# Mutating an antibody Fv against a malectin domain-containing protein

The target was a malectin domain-containing carbohydrate-binding protein from Micromonospora.

Target sequence: MGLRRRQDACHEADIAGTQDDALFRTQRTGETFSYVFKNAPAGTYRIGLDFAEIEKVKAGKRAFDVLAGGKVLLYDHDVQAKVGALTADLNTVIVEHTGGDLKIELRREKGEGDPILNALKVQQDPRL

Starting Fv, with heavy chain (HC) and light chain (LC) each numbered sequentially: VH: QVQLQESGPGLVAPSQSLSITCTVSGFSDTNFGMNWVRQPPGKGLEWLGMIFGDDQEKYNSALKSRLSISKDNSKSQVFLKMNSLHTDDTARYYCARGLTVRRAYWGQGTTLTVSS VL: DIVLTQSPASLSASVGETVTITCRASGNVNGNLAWYQQKQGKSPQLLVYYSKNLADGVPSRFSGSGSGTQYSLKINSLQPDDFGSYYCQHTYMLPQTFGGGTKLEIK

Modelled complex:
Amino acid sequence: MGLRRRQDACHEADIAGTQDDALFRTQRTGETFSYVFKNAPAGTYRIGLDFAEIEKVKAGKRAFDVLAGGKVLLYDHDVQAKVGALTADLNTVIVEHTGGDLKIELRREKGEGDPILNALKVQQDPRL
Amino acid sequence: QVQLQESGPGLVAPSQSLSITCTVSGFSDTNFGMNWVRQPPGKGLEWLGMIFGDDQEKYNSALKSRLSISKDNSKSQVFLKMNSLHTDDTARYYCARGLTVRRAYWGQGTTLTVSS
Amino acid sequence: DIVLTQSPASLSASVGETVTITCRASGNVNGNLAWYQQKQGKSPQLLVYYSKNLADGVPSRFSGSGSGTQYSLKINSLQPDDFGSYYCQHTYMLPQTFGGGTKLEIK
């Protein structure tokens, strides 16, 4: 059984790859957590997923999935392996939504480290 | 020591079904995910689909209507089933884990020939 | 689905030469691109993950680069053991598709 839980962490070091260090010094974390956008209209959505590995974890020790409406947006995502520690990892994903609740879920895929997320942006693009 | 090993029927007639088993050893994780990939003779690699640790399944859209992937955690086995075989399904079939992380694990593959 | 186009499809080179293989994605994969080497009759072996990171045990004469939709694998000072086929694969979204491959042959 997966339980939704949340933790926040703070780190004082500079974050490379961004001008908004304060945004990346704190982050959401937990074994599994989600964001639900109730009654989202059908359409094309642009989803921004921003991460920074602010703890001293080795590549391979924190890997997780990001899902939206049953679709895997990021699979086995490992921020340390991708960009290194204390470096912004900025991702934009386009999703087609058929209407109803839009759930963005982060879950630990493998390893010991919980998913992290520093910023989430969800916006609907014009359909026509 | 991590090992993946595929086993399958070898030779199958057109229109029949394929069942291939991937046996997994050397992992401590009992809720594992697995990918299936095939390679026709002299051709490139084609991703078929995967099963996640939580049993969610995803498939290559061109083949989805003919594929199913399942697993038995107690036996450390993952299964690929493909229906309505054609001669174009002749290939080496692999199971693989960890395709995106610094270490990927692949089985040796098992050859399927579809011929009358 | 994101389509990966590799070029060249085949390449002849001599031991000691430097070669570059390219992979173009039909959409942005945000650096989520891997390179595999496959020798005749063997399973694919991971060379590069996240576009530029070498897998364990891969010699430093291999290097990956690129961003967005354009990626490259460079092999410096080719050795006899480097001849075989090379595949890119994106791991950004599902399905995790492969490029068509590049066969690297001894000249």
């Amino acid at each position: 059984m997966g339980l939704r839980r949340r933790q926040d962490a703070c780190h004082e070091a500079d974050i490379a790859g961004t001008q908004d260090d304060a945004l990346f010094r704190t982050q959401r974390t937990g074994e599994t957590f989600s964001y639900v956008f109730k009654n989202a209209p059908a359409g094309t959505y642009r989803i921004g997923l921003d991460f920074a590995e602010i703890e001293k974890v080795k590549a391979g020790k924190r890997a997780f999935d990001v899902l939206a409406g049953g679709k895997v947006l990021l699979y086995d995502h490992d921020v340390q392996a991708k960009v290194g520690a204390l470096t912004a990892d900025l991702n934009t994903v386009i999703v087609e939504h058929t209407g109803g609740d839009l759930k963005i879920e982060l879950r630990r895929e493998k390893g010991e480290g919980d998913p992290i997320l520093n910023a989430l942006k969800v916006q609907q693009d014009p359909r026509l | 020591q991590v090992q993946l090993q595929e086993s399958g029927p070898g030779l199958v007639a057109p229109s029949q079904s394929l069942s291939i088993t991937c046996t997994v050893s050397g992992f401590s994780d009992t809720n594992f995910g697995m990918n299936w990939v095939r390679q026709p003779p002299g051709k490139g690699l084609e991703w078929l689909g995967m099963i996640f640790g939580d049993d969610q399944e995803k498939y290559n859209s061109a083949l989805k209507s003919r594929l199913s992937i399942s697993k038995d955690n107690s036996k450390s086995q993952v299964f690929l089933k493909m229906n309505s075989l054609h001669t174009d399904d002749t290939a080496r079939y692999y199971c693989a884990r960890g395709l995106t992380v610094r270490r990927a694990y692949w089985g040796q593959g098992t050859t399927l020939t579809v011929s009358s | 689905d994101i389509v990966l186009t590799q070029s060249p499809a085949s390449l002849s080179a001599s031991v000691g030469e430097t070669v570059t293989i390219t992979c173009r994605a039909s959409g942005n994969v945000n650096g989520n691109l891997a390179w595999y080497q496959q020798k005749q009759g063997k399973s694919p072996q991971l060379l590069v993950y996240y576009s530029k990171n070498l897998a364990d045990g891969v010699p430093s004469r291999f290097s990956g680069s690129g961003s967005g939709t354009q990626y490259s694998l460079k092999i410096n000072s080719l050795q006899p053991d480097d001849f075989g086929s090379y595949y890119c694969q994106h791991t950004y979204m599902l399905p995790q598709t492969f490029g068509g491959g590049t066969k690297l042959e001894i000249k």

All structures, and all gains, losses and ties in binding, were computed rather than measured.

## The target's short helix and neighbouring strands

The first candidate combined HC Gly53Ser, LC Tyr50His and LC Leu94Tyr. HC Gly53 had grazed target Glu109, and LC Leu94 had rested on target Val72. LC Tyr50 had hydrogen-bonded to the target's Asp78 backbone and packed against its helical Ala81 and Lys82. Predicted affinity declined from that of the parent sequence, at this point the starting design. No reliable pose emerged, and the three mutations' effects could not be separated.

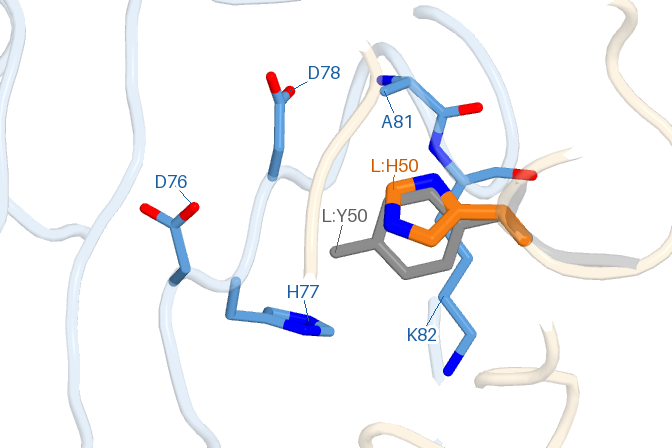
LC Tyr50His overlaid on the earlier pose near target Asp78, Ala81 and Lys82, with the old side chain gray, the new one orange and target residues blue. The close-ups each come from a single predicted structure, whose polar contacts are dashed; only those that persist from model to model count as bonds in the text.

The next candidate made only LC Tyr50Trp, at the same helix contact. With tryptophan installed, the binder was predicted to be inferior. Its placement was uncertain, but the larger ring plausibly could not reproduce tyrosine's combination of packing and a well-placed hydroxyl.

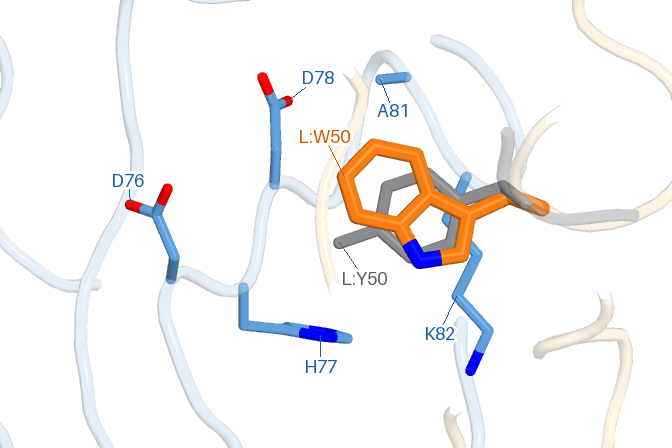
LC Tyr50Trp beside target Asp78, Ala81 and Lys82.

LC Asn32Leu replaced an amide that lightly touched target His77 and Lys82. Modelled binding was impaired, and no dependable complex formed. Leucine cannot hydrogen-bond through its side chain, a possible drawback beside these polar residues.

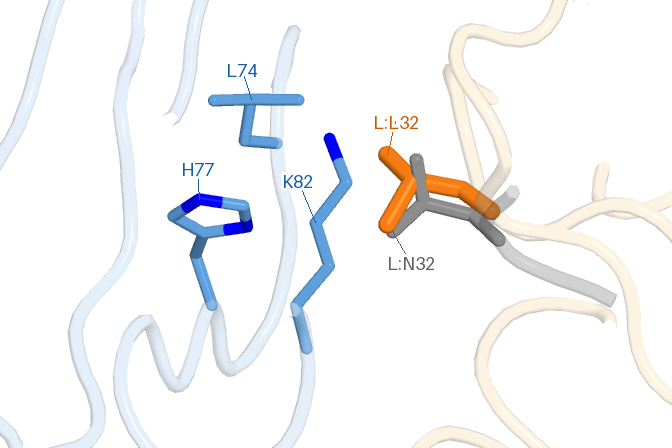
LC Asn32Leu with target Leu74, His77 and Lys82.

HC Phe52Tyr, LC Lys52Gln and LC Leu94Met came together. HC Phe52 had packed on target Val72 and Tyr75, LC Lys52 had brushed target Lys82, and LC Leu94 had lain against target Val72. The affinity estimate fell below the parent sequence's. The pose was unresolved. A new hydroxyl might have been awkward in the phenylalanine's hydrophobic contact, but that mutation was never tested alone.

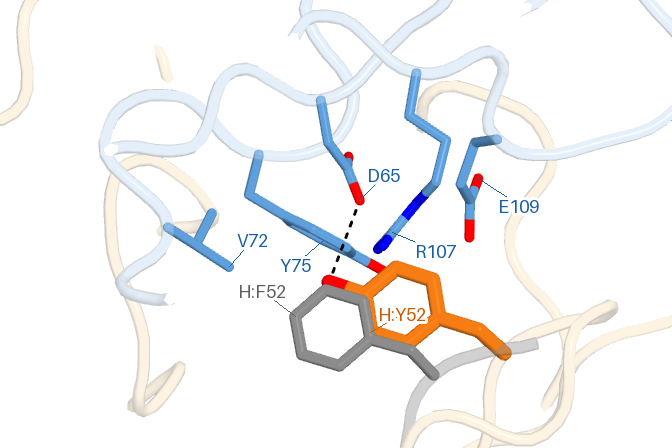
HC Phe52Tyr among target Val72, Tyr75 and Arg107.

LC Tyr50Gln put a flexible amide in place of the ring on the target helix. With it installed, the Fv was a weaker predicted binder and had no trustworthy pose. Since neither tryptophan nor glutamine had served, the site probably favored tyrosine's particular shape and hydrogen bond together.

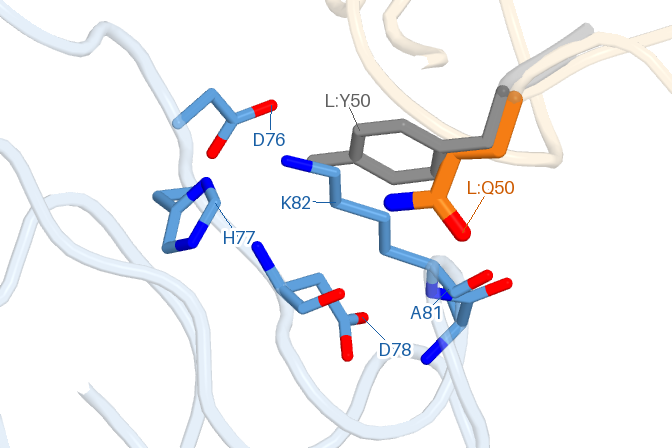
LC Tyr50Gln overlaid on the earlier pose by target Asp78, Ala81 and Lys82.

## The heavy-chain loops and the light-chain flank

HC Gln56Glu added a negative charge where glutamine had loosely met target Leu67, Gly70 and Arg107. Binding under this mutation was predicted to suffer. The complex could not be modelled with confidence. Target Arg107 already had a salt bridge with HC Asp54, so another acid may have offered little while sitting poorly beside target Leu67.

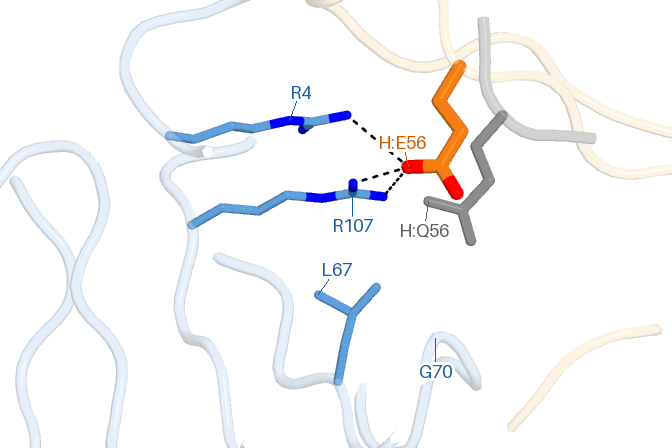
HC Gln56Glu near target Leu67, Gly70 and Arg107.

HC Thr100Asn altered a CDR-H3 residue that packed on target Tyr75 and hydrogen-bonded to target Asp76. Computed affinity dropped relative to the parent sequence. No clear binding geometry remained, although asparagine's longer polar group may have fitted less well than a compact hydroxyl.

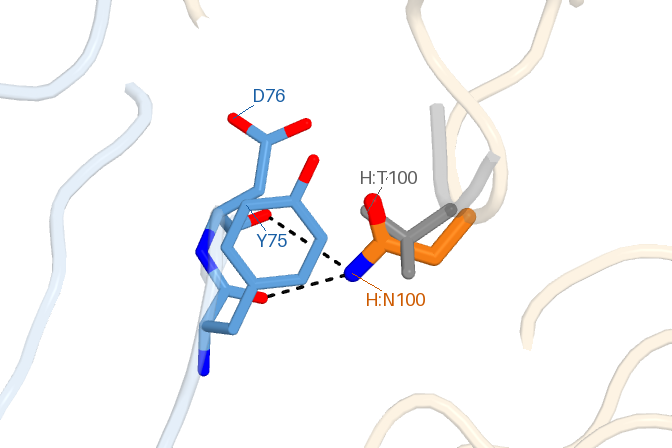
HC Thr100Asn beside target Tyr75 and Asp76.

Another candidate carried HC Arg102Thr, LC Lys52Pro and LC Tyr92Arg. HC Arg102 and LC Lys52 had only skimmed target Ala59 and Lys82, respectively, whereas LC Tyr92 had packed on target Leu74 and Val93 and hydrogen-bonded to the target's Thr92 backbone. With these installed, the binder was expected to be poorer. It lacked a credible pose. A charge on the hydrophobic patch could have been responsible, as could proline's constraint on CDR-L2.

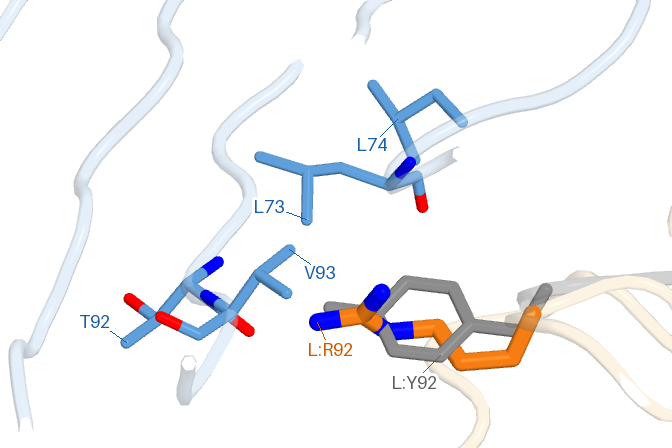
LC Tyr92Arg overlaid on the earlier pose by target Leu74, Thr92 and Val93.

LC Asn53Asp changed an amide that hydrogen-bonded to the backbone of target Ala81. Predicted binding was impaired, with no settled pose. Aspartate is almost the same shape but cannot donate a side-chain hydrogen bond, which this contact probably required.

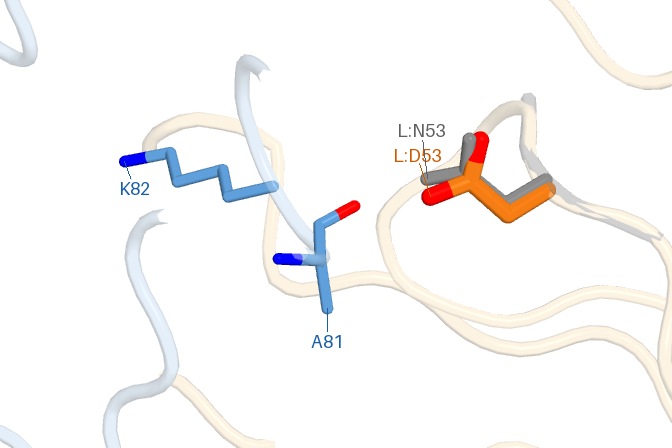
LC Asn53Asp overlaid on the earlier pose at target Ala81 and Lys82.

HC Gln56Asp placed a shorter acid at the loose contact with target Leu67, Gly70 and Arg107. The affinity prediction was lower than for the parent sequence, and the docking was again uncertain. Similar results at both lengths suggested that negative charge was the problem.

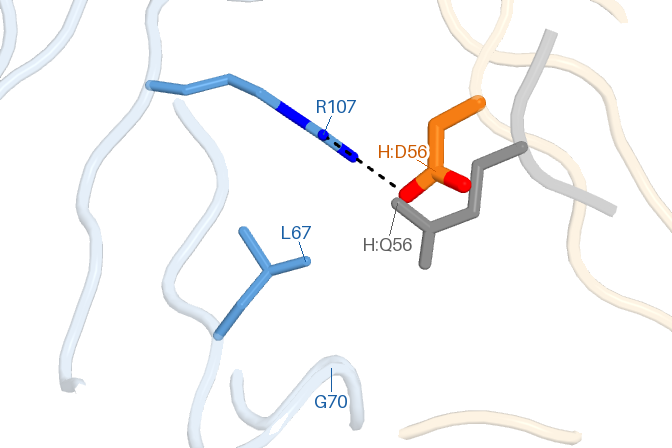
HC Gln56Asp near target Leu67, Gly70 and Arg107.

HC Met50Val shortened a side chain that packed on target Tyr75. With valine installed, the modelled binder was inferior. No firm pose was obtained, but the short, branched residue may have failed to meet the ring as flexible methionine had.

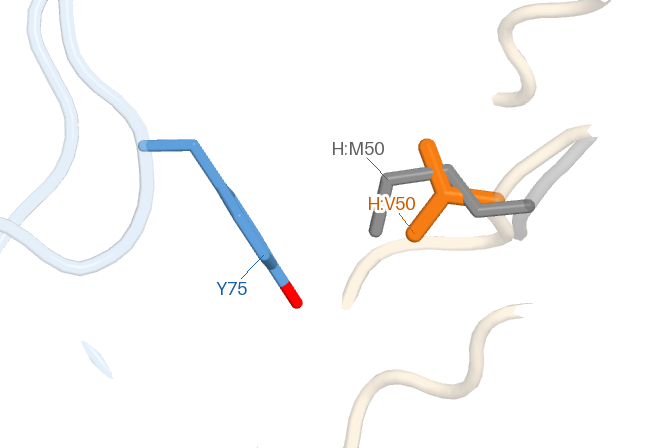
HC Met50Val beside target Tyr75.

## CDR-H2 and the target strand bearing Arg107 and Glu109

HC Gly53Arg introduced a long, basic side chain where glycine had scarcely reached target Glu109. Predicted binding improved, and this candidate became the parent sequence. The arginine formed a salt bridge with target Glu31 and packed on target Glu109, despite the like charge of target Arg108 nearby. Elsewhere, HC Phe52 gained packing on target Arg107, LC Met93 packed on target Lys71, and LC Asn32 hydrogen-bonded to target Lys82. Reaching previously unused acidic residues probably explained the gain.

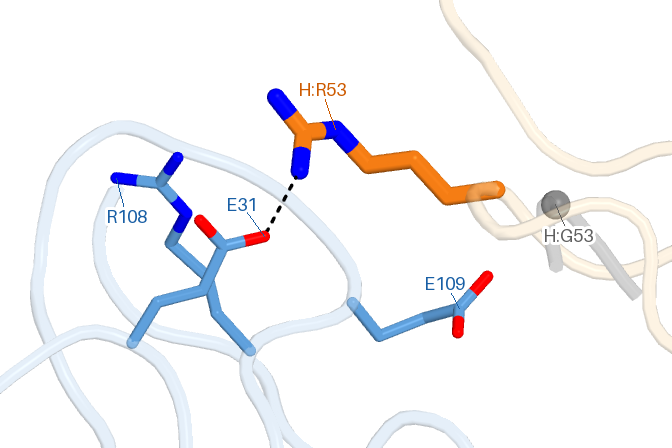
HC Gly53Arg with target Glu31, Arg108 and Glu109.

HC Arg53Gln, LC Thr91Ser and LC Tyr92Arg followed. They replaced the arginine paired with target Glu31, a threonine grazing target Tyr75, and the tyrosine covering target Leu74 and Val93. Predicted affinity fell far below that of the parent sequence, and no convincing pose survived. Removing the salt bridge and charging the hydrophobic contact were both plausible causes.

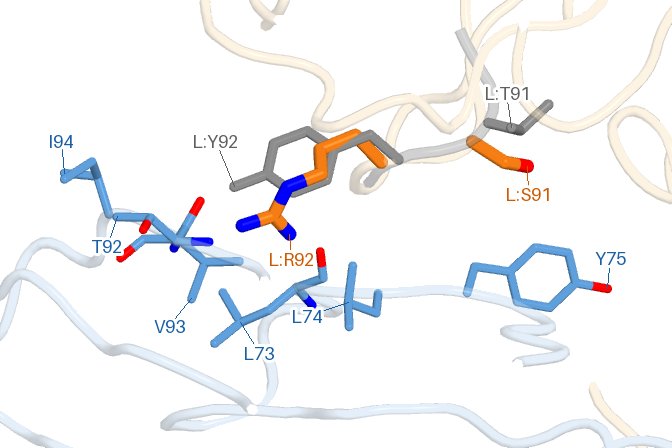
LC Tyr92Arg and Thr91Ser overlaid on the earlier pose near target Leu74, Tyr75 and Val93.

HC Gln56Met revisited the glutamine that only brushed target Leu67 and Arg107. With methionine installed, the binder was predicted to be superior, and the mutation was carried forward. HC Met56 packed on both residues. The backbone of HC Arg53 gained a hydrogen bond to target Glu109, although HC Arg97 came near the like-charged target Lys110 and the new packing by HC Phe52 and LC Met93 lapsed. Taken with the two acids, this suggested that the position preferred nonpolar packing to a charge partner for target Arg107.

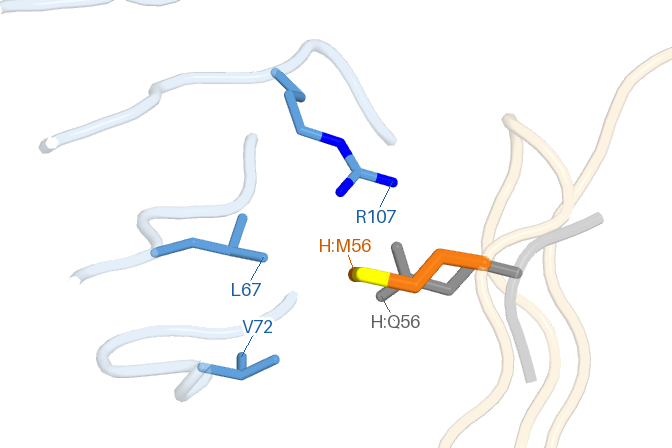
HC Gln56Met with target Leu67, Val72 and Arg107.

## The target's Tyr75 loop and the surfaces on either side

The next candidate joined HC Met50Ile, LC Tyr49Pro and LC Asn53Met. HC Met50 had packed on target Tyr75, while LC Tyr49 had packed on target Ala81 and LC Asn53 had hydrogen-bonded to that alanine's backbone. Modelled binding was impaired, so the parent sequence stayed. HC Ile50 still met target Tyr75, but LC Pro49 made no lasting contact and LC Met53 only skimmed the helix. LC Tyr50 gained a hydrogen bond to the target's Asp76 backbone, and HC Arg53 lost its bond to target Glu109. A loosened hold on the helix seemed the likeliest cause.

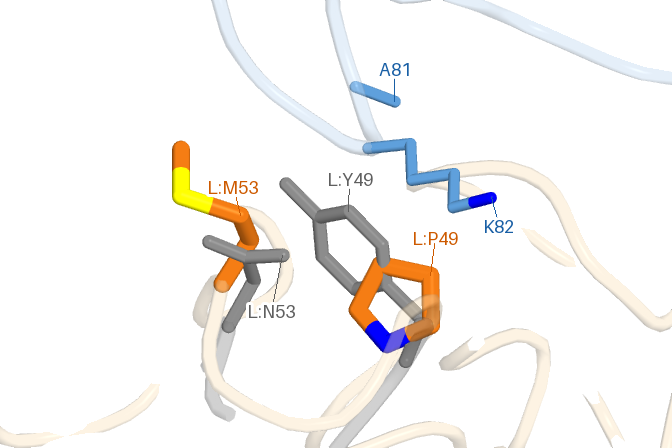
LC Asn53Met and Tyr49Pro beside target Ala81 and Lys82.

HC Val101Gln was then combined with LC Tyr92Ile and LC Leu94Met. HC Val101 had been in slight contact with target Asp78 and Lys110. LC Tyr92 had covered target Leu74 and Val93 and bonded to the target's Thr92 backbone, and LC Leu94 had packed on target Val72. Computed affinity rose, making this the new parent sequence.

HC Gln101 packed on target Asp76 and hydrogen-bonded to its backbone. LC Ile92 kept the hydrophobic packing without tyrosine's hydrogen bond, and LC Met94 reached both target Val72 and Tyr75. Backbone-to-backbone hydrogen bonds appeared from LC Met94 to target Val72 and from LC Met93 to target Leu73, suggesting that CDR-L3 had settled along the strand's edge. LC Asn32 also bonded to target Asn91. HC Arg53 now bonded to the backbone of target Glu109, while HC Phe52 and Met56 lost packing on target Asp65 and Arg107, respectively. No single mutation could be credited, and LC Leu94Met had also appeared in an earlier, weaker-ranked combination.

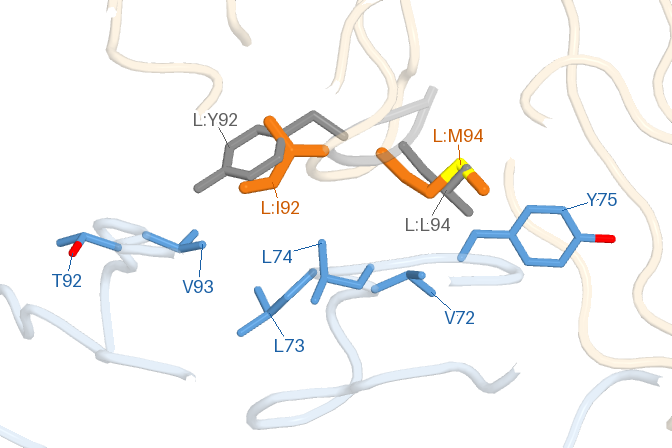
LC Tyr92Ile and Leu94Met along target Val72, Leu74, Tyr75 and Val93.

HC Gly98Val, HC Thr100Ser and LC Thr91Tyr were tried together. HC Gly98 and LC Thr91 had no persistent target contact, and HC Thr100 by then only grazed target Tyr75 and Asp76. With all three installed, the predicted binder was about equivalent, and the parent sequence was kept. HC Ser100 hydrogen-bonded to target Asp76 and Asp78, whereas HC Val98 and LC Tyr91 made only glancing contacts. HC Arg53 traded its bond to the target's Glu109 backbone for a salt bridge with that residue. The contacts did not explain why these additions brought no net gain.

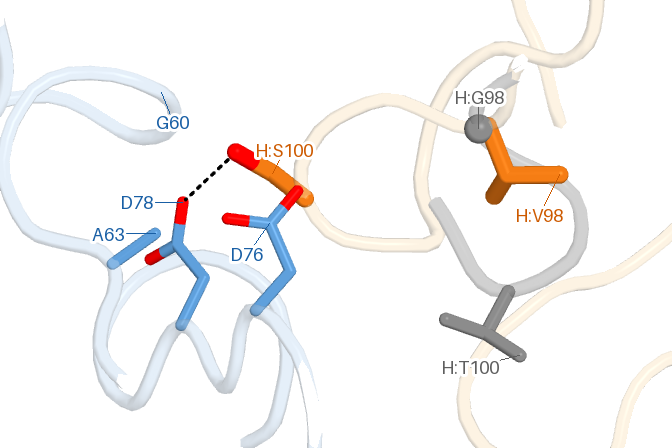
HC Thr100Ser and Gly98Val near target Asp76 and Asp78, with the old binder overlaid on the new pose.

## The interface as a whole

The best design carried HC Gly53Arg, Gln56Met and Val101Gln with LC Tyr92Ile and Leu94Met. It was predicted to bind far better than the starting design, and its interface was modelled with confidence.

Final sequence: VH: QVQLQESGPGLVAPSQSLSITCTVSGFSDTNFGMNWVRQPPGKGLEWLGMIFRDDMEKYNSALKSRLSISKDNSKSQVFLKMNSLHTDDTARYYCARGLTQRRAYWGQGTTLTVSS VL: DIVLTQSPASLSASVGETVTITCRASGNVNGNLAWYQQKQGKSPQLLVYYSKNLADGVPSRFSGSGSGTQYSLKINSLQPDDFGSYYCQHTIMMPQTFGGGTKLEIK

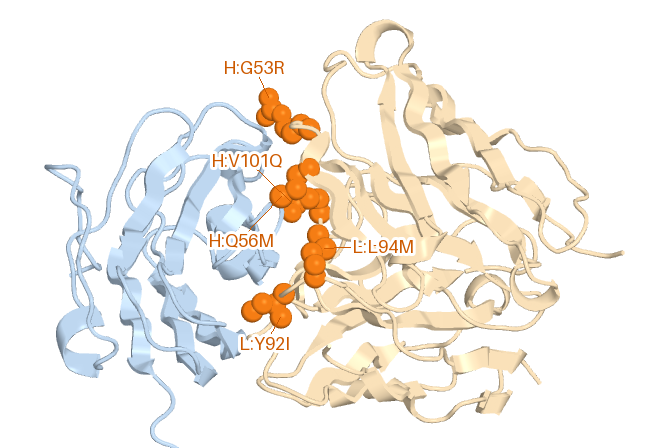
The final complex, with the target pale blue, the binder pale orange and side chains that differ from the start as orange spheres.

The predictions favored hydrophobic cover for target Val72, Leu74, Tyr75 and Val93, supplied by HC Met50 and Phe52 and LC Ile92, Met93 and Met94, with CDR-L3 backbone bonds along the strand. At the target helix, they favored the aromatic LC Tyr49 and Tyr50 and the hydrogen-bonding amides of LC Asn32 and Asn53.

On the heavy-chain side, they favored a long, basic residue at HC 53 near target Glu109, although its salt bridge to target Glu31 did not persist in the final model. HC Asp54 paired with target Arg107, nonpolar HC Met56 covered target Leu67, and polar HC Gln101 reached the target's Asp76 backbone.

The predictions argued against acids at HC 56 or LC 53, replacement of LC Tyr50, leucine at LC 32, valine at HC 50 and asparagine at HC 100. Arginine at LC 92 also looked unfavorable, though it was only ever tested alongside other mutations.